Minibinder design against a Rhizobium DUF2274 protein

The target is a DUF2274 domain-containing protein from Rhizobium.

Target sequence: MFSDQGKGPPPKGPMDPELLEIIYKNVEMVHKAARLKTPPHKLAVIAAEMYNELLGRVVDVRDRAIVEAVIPILGNELRKRLLEATSEPGSGKRSAS

Starting binder sequence: SSEEKRERRRALLRFARILIRDFFPEDGGLSSEEIEELIKELEDLIDELIERGVPLVEIVKAIVEVIERYKQ

Predicted starting complex, target first:
């Protein structure tokens, strides 16, 4: 049986009232910067998924300094995915090469 | 614990209010009364799902489902 330090069952206990809001605003801001009109129901699910991703990356979500450092990293990863998905206008990847 | 459940409840209700604003922007057409009614419904839903230990993503999906009913 492996020792599951910090990667055991996600803590279902304390949830910071502000943390989910911070994550959602980050997700919203990333989509707005990508000029996407993503509906709120998708933003909400992405925020919940990002919160779970945060739980998988930090040992203790109550460590505000680490959480606040990780959120922008997750947001930047989301931003990169969104920018690649939208591609630059007029620069479609047709089989020209 | 009951303290952890209260914190989760507060976080999810705060999040729900943000979602309501995004679903129904100033031009969105829900009255203050309808918003209060929606929030009361979400309070009951969130309390039930937290008590049952439902995972966060599933709670958020349920919240969105309720809000979408008011959109139609």
């Amino acid at each position: 049986m492996f020792s599951d330090q910090g990667k055991g069952p996600p803590p279902k206990g304390p949830m910071d009232p502000e943390l989910l809001e911070i994550i959602y605003k980050n997700v919203e801001m990333v989509h707005k910067a990508a000029r996407l009109k993503t509906p709120p129901h998708k933003l909400a699910v992405i925020a919940a998924e990002m919160y779970n991703e945060l739980l998988g990356r930090v040992v203790d979500v109550r460590d505000r300094a680490i959480v606040e450092a990780v959120i922008p990293i997750l947001g930047n990863e989301l931003r990169k995915r969104l920018l690649e998905a939208t591609s630059e206008p007029g620069s479609g990847k047709r089989s020209a090469s | 614990s009951s303290e952890e459940k209260r914190e989760r409840r507060r976080a999810l209700l705060r999040f729900a209010r943000i979602l309501i604003r995004d679903f129904f922007p100033e031009d969105g057409g829900l009255s203050s009364e309808e918003i209060e009614e929606l929030i009361k419904e979400l309070e009951d839903l969130i309390d039930e799902l937290i008590e049952r230990g439902v995972p966060l993503v599933e709670i958020v999906k349920a919240i969105v489902e309720v809000i979408e009913r008011y959109k139609q």

All structures and outcomes here come from computational prediction, and none has been tested by experiment.

Round 1 applies Glu7Ala + Ile18Phe + Val64Ala to the starting binder and is predicted to strengthen binding greatly. In the binder's first helix, Phe18 keeps the isoleucine's contacts with target Glu21 and Tyr24 and also reaches Lys25. Ala7 only grazes target Pro14, and Ala64, in the third helix, stays against target His41. The broad aromatic ring plausibly covers more surface, though the replacements share the credit. This design becomes the parent, the running best on which further replacements are made.

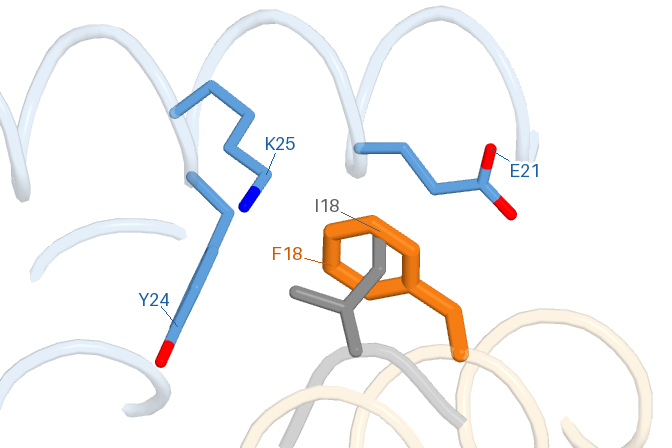
Ile18Phe beside target Glu21, Tyr24 and Lys25, with the old side chain gray, the new one orange and target residues blue. These views use one predicted model apiece and draw its polar contacts as dashes; only those that persist from model to model count as bonds in the text.

Round 2, Arg8Met + Arg14His + Ile50Val, leaves predicted binding about the same. Met8 finds target Pro14 and Met15, which the arginine did not hold. His14 stays on target Pro17 but loses Glu18 and trades the salt bridge to Glu21 for a hydrogen bond. Binder position 50 is outside the interface. Gains and losses may cancel, and the parent stays.

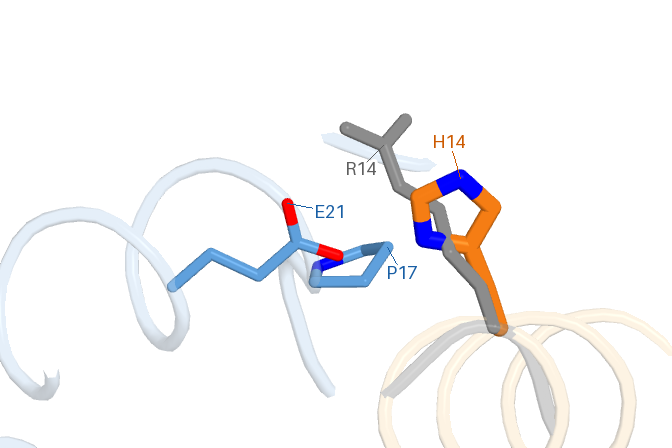
Arg14His near target Pro17 and Glu21, with the old binder laid onto the new pose.

With Arg8Glu + Pro55Ser, round 3 is a better predicted binder and becomes the parent. Where the arginine had no lasting contact, Glu8 lies against target Pro14 and hydrogen bonds to the backbone of Met15, an exposed loop position suited to a carboxylate. Ser55 sits in a binder loop and, like the proline, makes no regular target contact, though it could act indirectly.

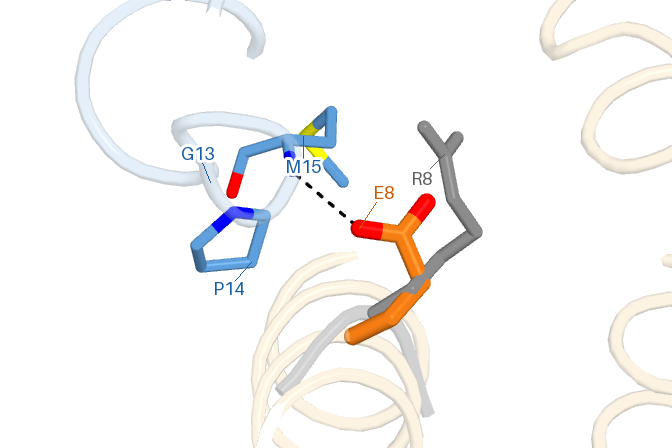
Arg8Glu beside target Gly13, Pro14 and Met15.

Round 4 tries Phe18Ile + Asp22His + Leu56Phe, with little change in predicted binding. Ile18 gives up target Tyr24 and Lys25 while picking up Pro17. His22 leaves target Tyr24 and hydrogen bonds to Glu28, removing a pairing of like charges. Phe56 adds target Leu20, Ala48 and Asn52 to the leucine's Met15 and Tyr51. These gains may offset the lost ring at 18. The parent is kept.

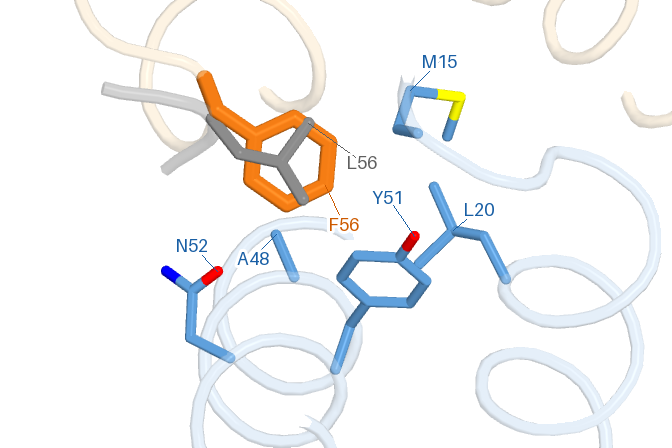
Leu56Phe among target Met15, Leu20, Ala48, Tyr51 and Asn52.

In round 5, Phe15Leu + Phe18His + Val60Ile + Lys71Arg is expected to be a much weaker binder and is dropped. No reliable complex emerges, so only the parent's contacts offer clues. There, Phe15 rests on target Leu20 and Glu21, Phe18 covers Tyr24 and its neighbors, and Val60 fits against Ala44 and Ala48, while Lys71 is clear of the target. Altering so much of the nonpolar center probably spoils the fit.

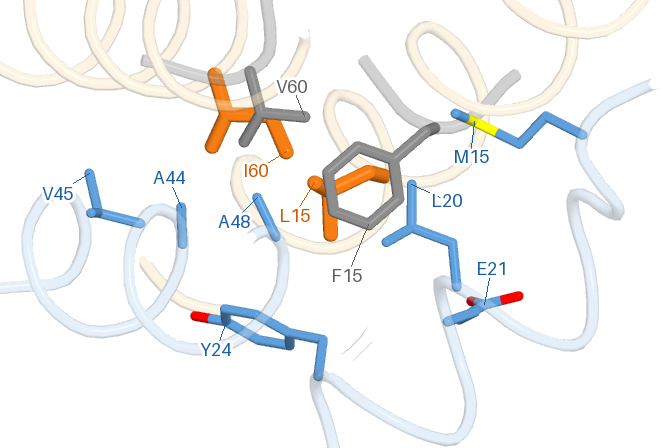
Phe15Leu and Val60Ile with target Leu20, Glu21, Ala44 and Ala48.

Arg14His + Leu19Gly, in round 6, is predicted to weaken binding sharply and is discarded. His14 again exchanges the salt bridge to target Glu21 for a hydrogen bond, and Gly19 loses the leucine's contacts with target Tyr24 and Ala44. Since His14 is tolerated in round 2, the glycine is the likelier cause: it removes a hydrophobic side chain and tends to destabilize a helix.

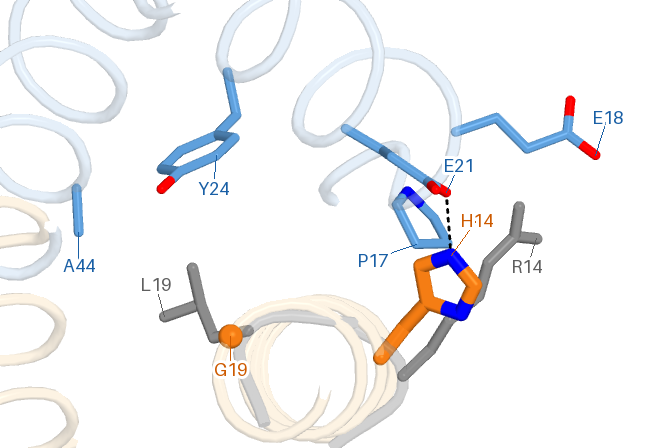
Arg14His and Leu19Gly facing target Pro17, Glu21, Tyr24 and Ala44.

Round 7 makes Glu8Gln + Val60Arg, a far poorer predicted binder that is not kept. Its placement on the target is uncertain. Glutamine could in principle still hydrogen bond to the backbone of target Met15. Arginine seems harder to accommodate, as it puts a long, charged side chain where valine meets the small, nonpolar target residues Ala44 and Ala48.

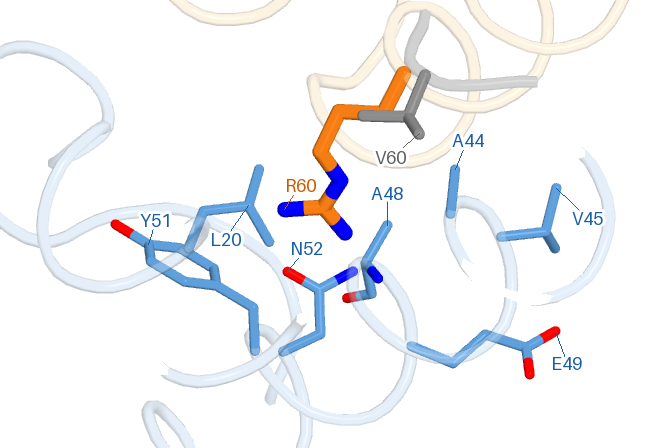
Val60Arg near target Ala44, Val45 and Ala48, with the variant laid onto the parent's pose.

For round 8, Arg14Phe + Phe15Arg + Glu68Gln, predicted binding is much weaker, and the parent stands. The model cannot settle on a complex. Phe14 cannot form the arginine's salt bridge with target Glu21, Arg15 would bring charge against hydrophobic target Leu20, and Gln68 alters a hydrogen bond partner of target His41. Any of these could contribute.

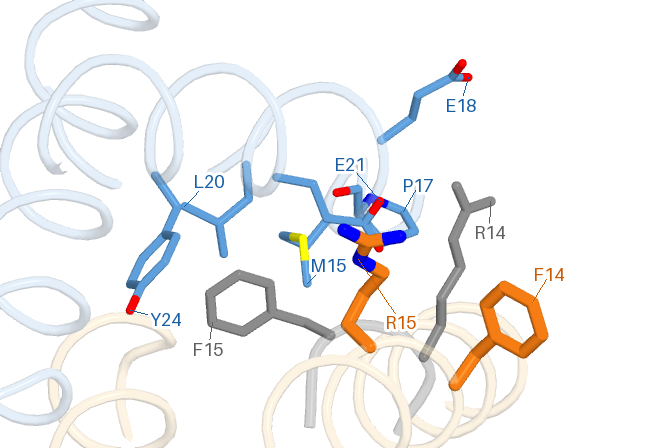
Phe15Arg and Arg14Phe near target Pro17, Leu20 and Glu21, with the variant laid onto the parent's pose.

Round 9 combines Ala7Leu + Phe15His + Phe23Leu + Val57Leu and is expected to be a far weaker binder, so it is set aside. Leu7 touches target Pro14 as alanine does. His15 keeps target Leu20 but loses Glu21, Leu23 keeps Pro40 but loses His41, and Leu57 keeps Glu49 but loses Ala48. The interface thins on both contacting helices, which may explain the decline.

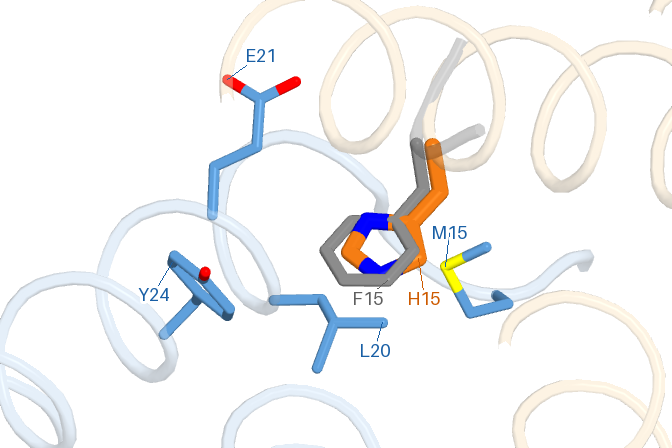
Phe15His beside target Met15, Leu20, Glu21 and Tyr24.

Glu34Arg + Glu65Asp makes no real difference to predicted binding in round 10, and the parent is unchanged. These binder positions, in the second and third helices, do not engage the target before or after, which probably explains why even a charge reversal is tolerated.

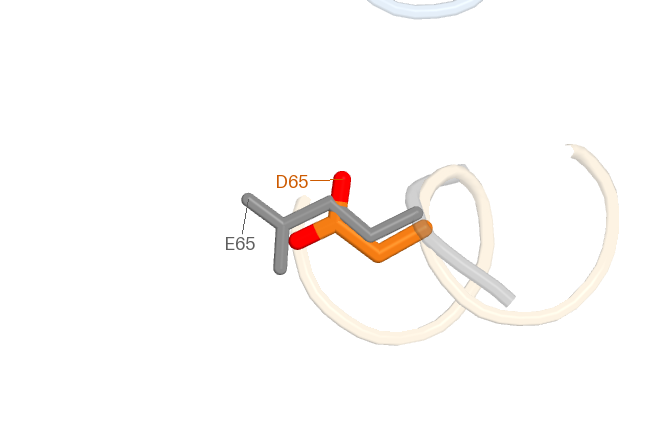
Glu65Asp, with no target residue close enough to be drawn.

In round 11, Phe15Val + Phe23Arg + Glu68Thr is predicted to weaken binding severely and is rejected. No dependable bound arrangement is found. Valine offers target Leu20 less surface than phenylalanine, arginine displaces the ring that lies on target Pro40 and His41, and threonine may be too short to hydrogen bond with His41. Both ends of that stretch of the first helix lose their aromatic contact.

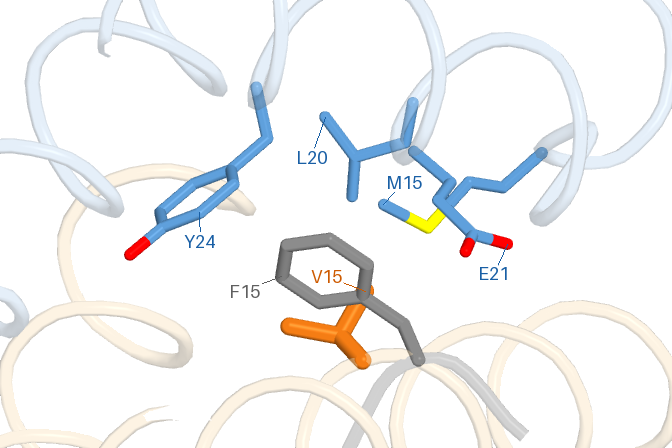
Phe15Val with target Met15, Leu20, Glu21 and Tyr24.

Round 12, Ala7Leu + Ala11Lys + Phe23Tyr, gives a poorer predicted binder and is not carried forward. Leu7 remains on target Pro14, Lys11 adds Pro14 to the alanine's Met15 and Pro17, and Tyr23 retains Pro40 and His41 while gaining a hydrogen bond to the His41 backbone. The contacts do not explain the decline, although a lysine may be an awkward fit among these nonpolar residues.

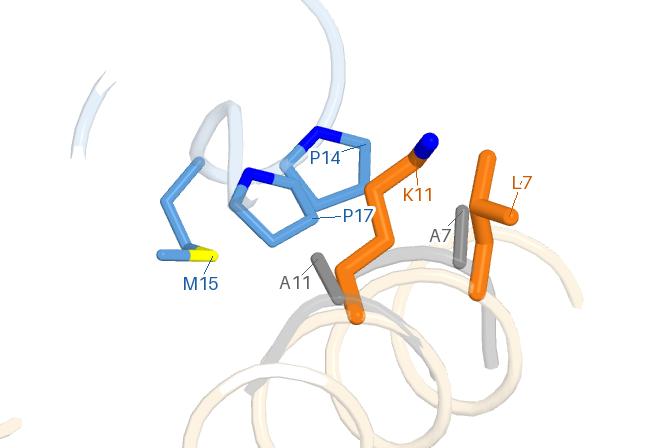
Ala11Lys and Ala7Leu against target Pro14, Met15 and Pro17.

Round 13 introduces Leu12Asn + Asp22Lys + Glu36Arg + Glu37Ala, which is predicted to strengthen binding and becomes the parent. Binder Asp22 sat close to the like charge of target Glu28. Lys22 forms a salt bridge there and still leans on Tyr24, though without the aspartate's hydrogen bond. Asn12 touches target Met15 as the leucine did, and binder positions 36 and 37 stay out of contact. Turning repulsion into attraction is a plausible reason for the gain, but it is not tested alone.

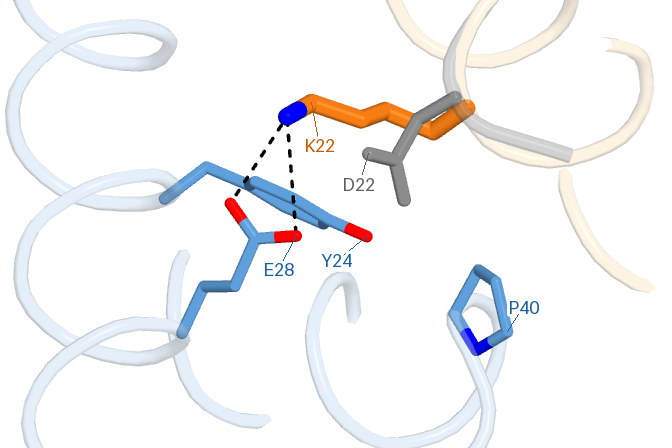
Asp22Lys near target Tyr24, Glu28 and Pro40.

With Arg14Gln + Phe15Val + Phe18Gln + Glu68Tyr, round 14 is expected to be a much weaker binder and is dropped. Gln14 stays on target Pro17, and Tyr68 only brushes His41, like the glutamate in this parent. Val15 touches target Met15, Pro17 and Leu20 but loses Glu21, while Gln18 abandons Glu21, Tyr24 and Lys25 for Pro17. Binder Leu19 also loses target Tyr24, suggesting a looser hold around that tyrosine.

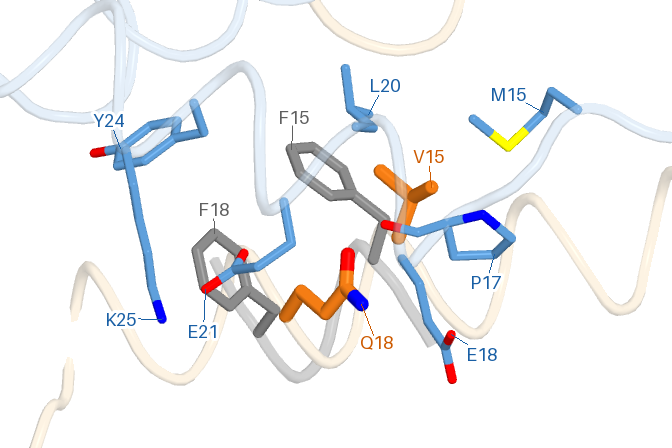
Phe15Val and Phe18Gln with target Pro17, Leu20, Glu21, Tyr24 and Lys25.

Round 15 tests Phe15Ile + Lys22Asn + Ala64Ile + Glu68Arg, a far poorer predicted binder that leaves the parent in place. Ile15 makes the same contacts as Val15, and Asn22 keeps target Tyr24 but loses the salt bridge to Glu28. Ile64 still meets target His41, which Arg68 only skims. Binder Leu19 again comes off Tyr24, so a branched aliphatic residue at 15 may seat the helix less well than a ring.

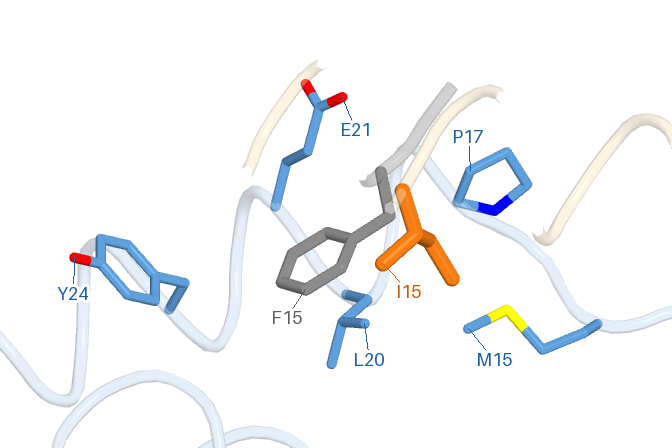
Phe15Ile among target Met15, Pro17, Leu20, Glu21 and Tyr24.

Glu8Lys + Leu19Tyr + Glu68Ile is predicted to weaken binding greatly in round 16 and is not adopted. Lys8 keeps target Pro14 but loses the hydrogen bond to Met15, and Ile68 settles closer against His41. Tyr19 retains target Tyr24 and Ala44, adds Pro40, and hydrogen bonds to the backbone of Pro40 and His41. The contacts alone do not account for so large a drop, and the bulkier tyrosine may strain the fit.

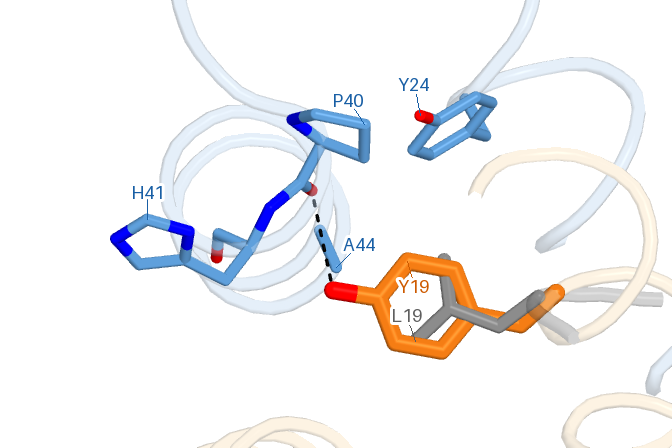
Leu19Tyr beside target Tyr24, Pro40, His41 and Ala44.

In round 17, Glu8Met + Lys22Arg + Ala37Glu is expected to bind about as well as the parent, which is retained. Arg22 preserves both the contact with target Tyr24 and the salt bridge to Glu28, and binder position 37 remains off the interface. Met8 stays on target Pro14 without the hydrogen bond to Met15, so that bond appears dispensable here.

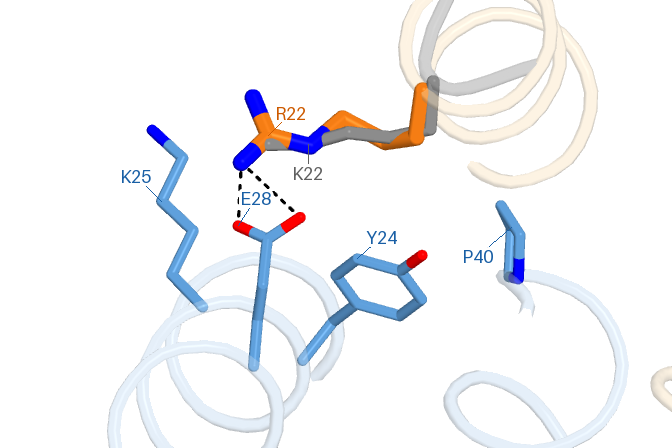
Lys22Arg with target Tyr24, Lys25, Glu28 and Pro40.

Round 18, Glu8Pro + Phe15Asp + Phe18Tyr + Leu19Arg, is a much poorer predicted binder and is discarded. The model finds no convincing way to place it. Asp15 and Arg19 put charges where the parent has hydrophobic contacts with target Leu20, Tyr24 and Ala44, and Asp15 would also approach the negative Glu21. Pro8 may distort the first helix. Tyr18 is the mildest replacement, but its effect cannot be separated.

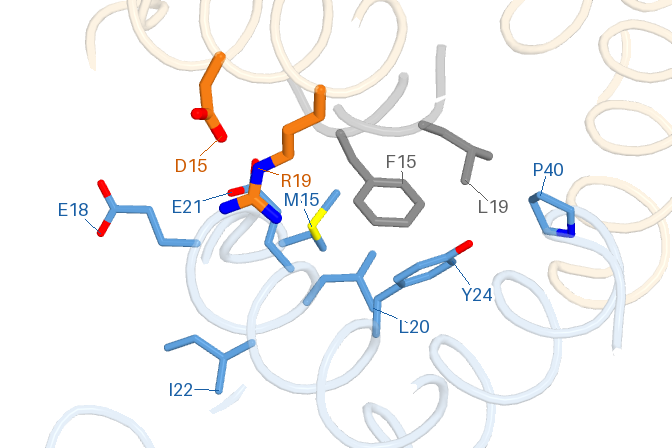
Leu19Arg and Phe15Asp near target Leu20, Glu21, Tyr24 and Pro40, with the variant laid onto the parent's pose.

The best design overall is that of round 13, which accumulates the replacements of rounds 1, 3 and 13. It has a confidently modelled interface and is expected to be a far stronger binder than the start.

Final binder sequence: SSEEKRAERRANLRFARFLIRKFFPEDGGLSSEEIRALIKELEDLIDELIERGVSLVEIVKAIAEVIERYKQ

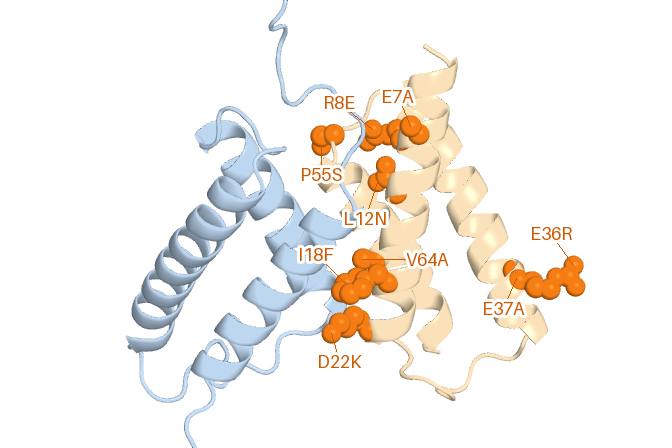
The final complex, with the target pale blue, the binder pale orange and side chains that differ from the start as orange spheres.

For this target, the predictions favor a nonpolar center supplied by the binder's first and third helices. They prefer Phe15 against target Leu20 and Glu21, Leu19 against Tyr24 and Ala44, and compact Val60 against Ala44 and Ala48. Every variant altering one of these is a far poorer predicted binder, though always with other replacements present. Binder Phe18 over target Tyr24 and Lys25, and Phe23 over Pro40 and His41, extend this surface, although Ile18 is tolerated alongside His22 and Phe56. Binder Leu56 and Val57 add hydrophobic contact around target Ala48.

At the edges, the predictions favor lysine or arginine at binder position 22, facing target Glu28. Near the target's Pro14 and Met15, they accept glutamate or methionine at 8 and alanine at 7 and 11, while alanine at 64 suffices beside target His41. Binder positions 34, 37, 50 and 65 appear tolerant. The replacements to avoid are those that put charge at 15, 19 or 60, remove the ring at 15, or greatly shrink or enlarge 19. Extra contacts or hydrogen bonds do not by themselves make a better predicted binder.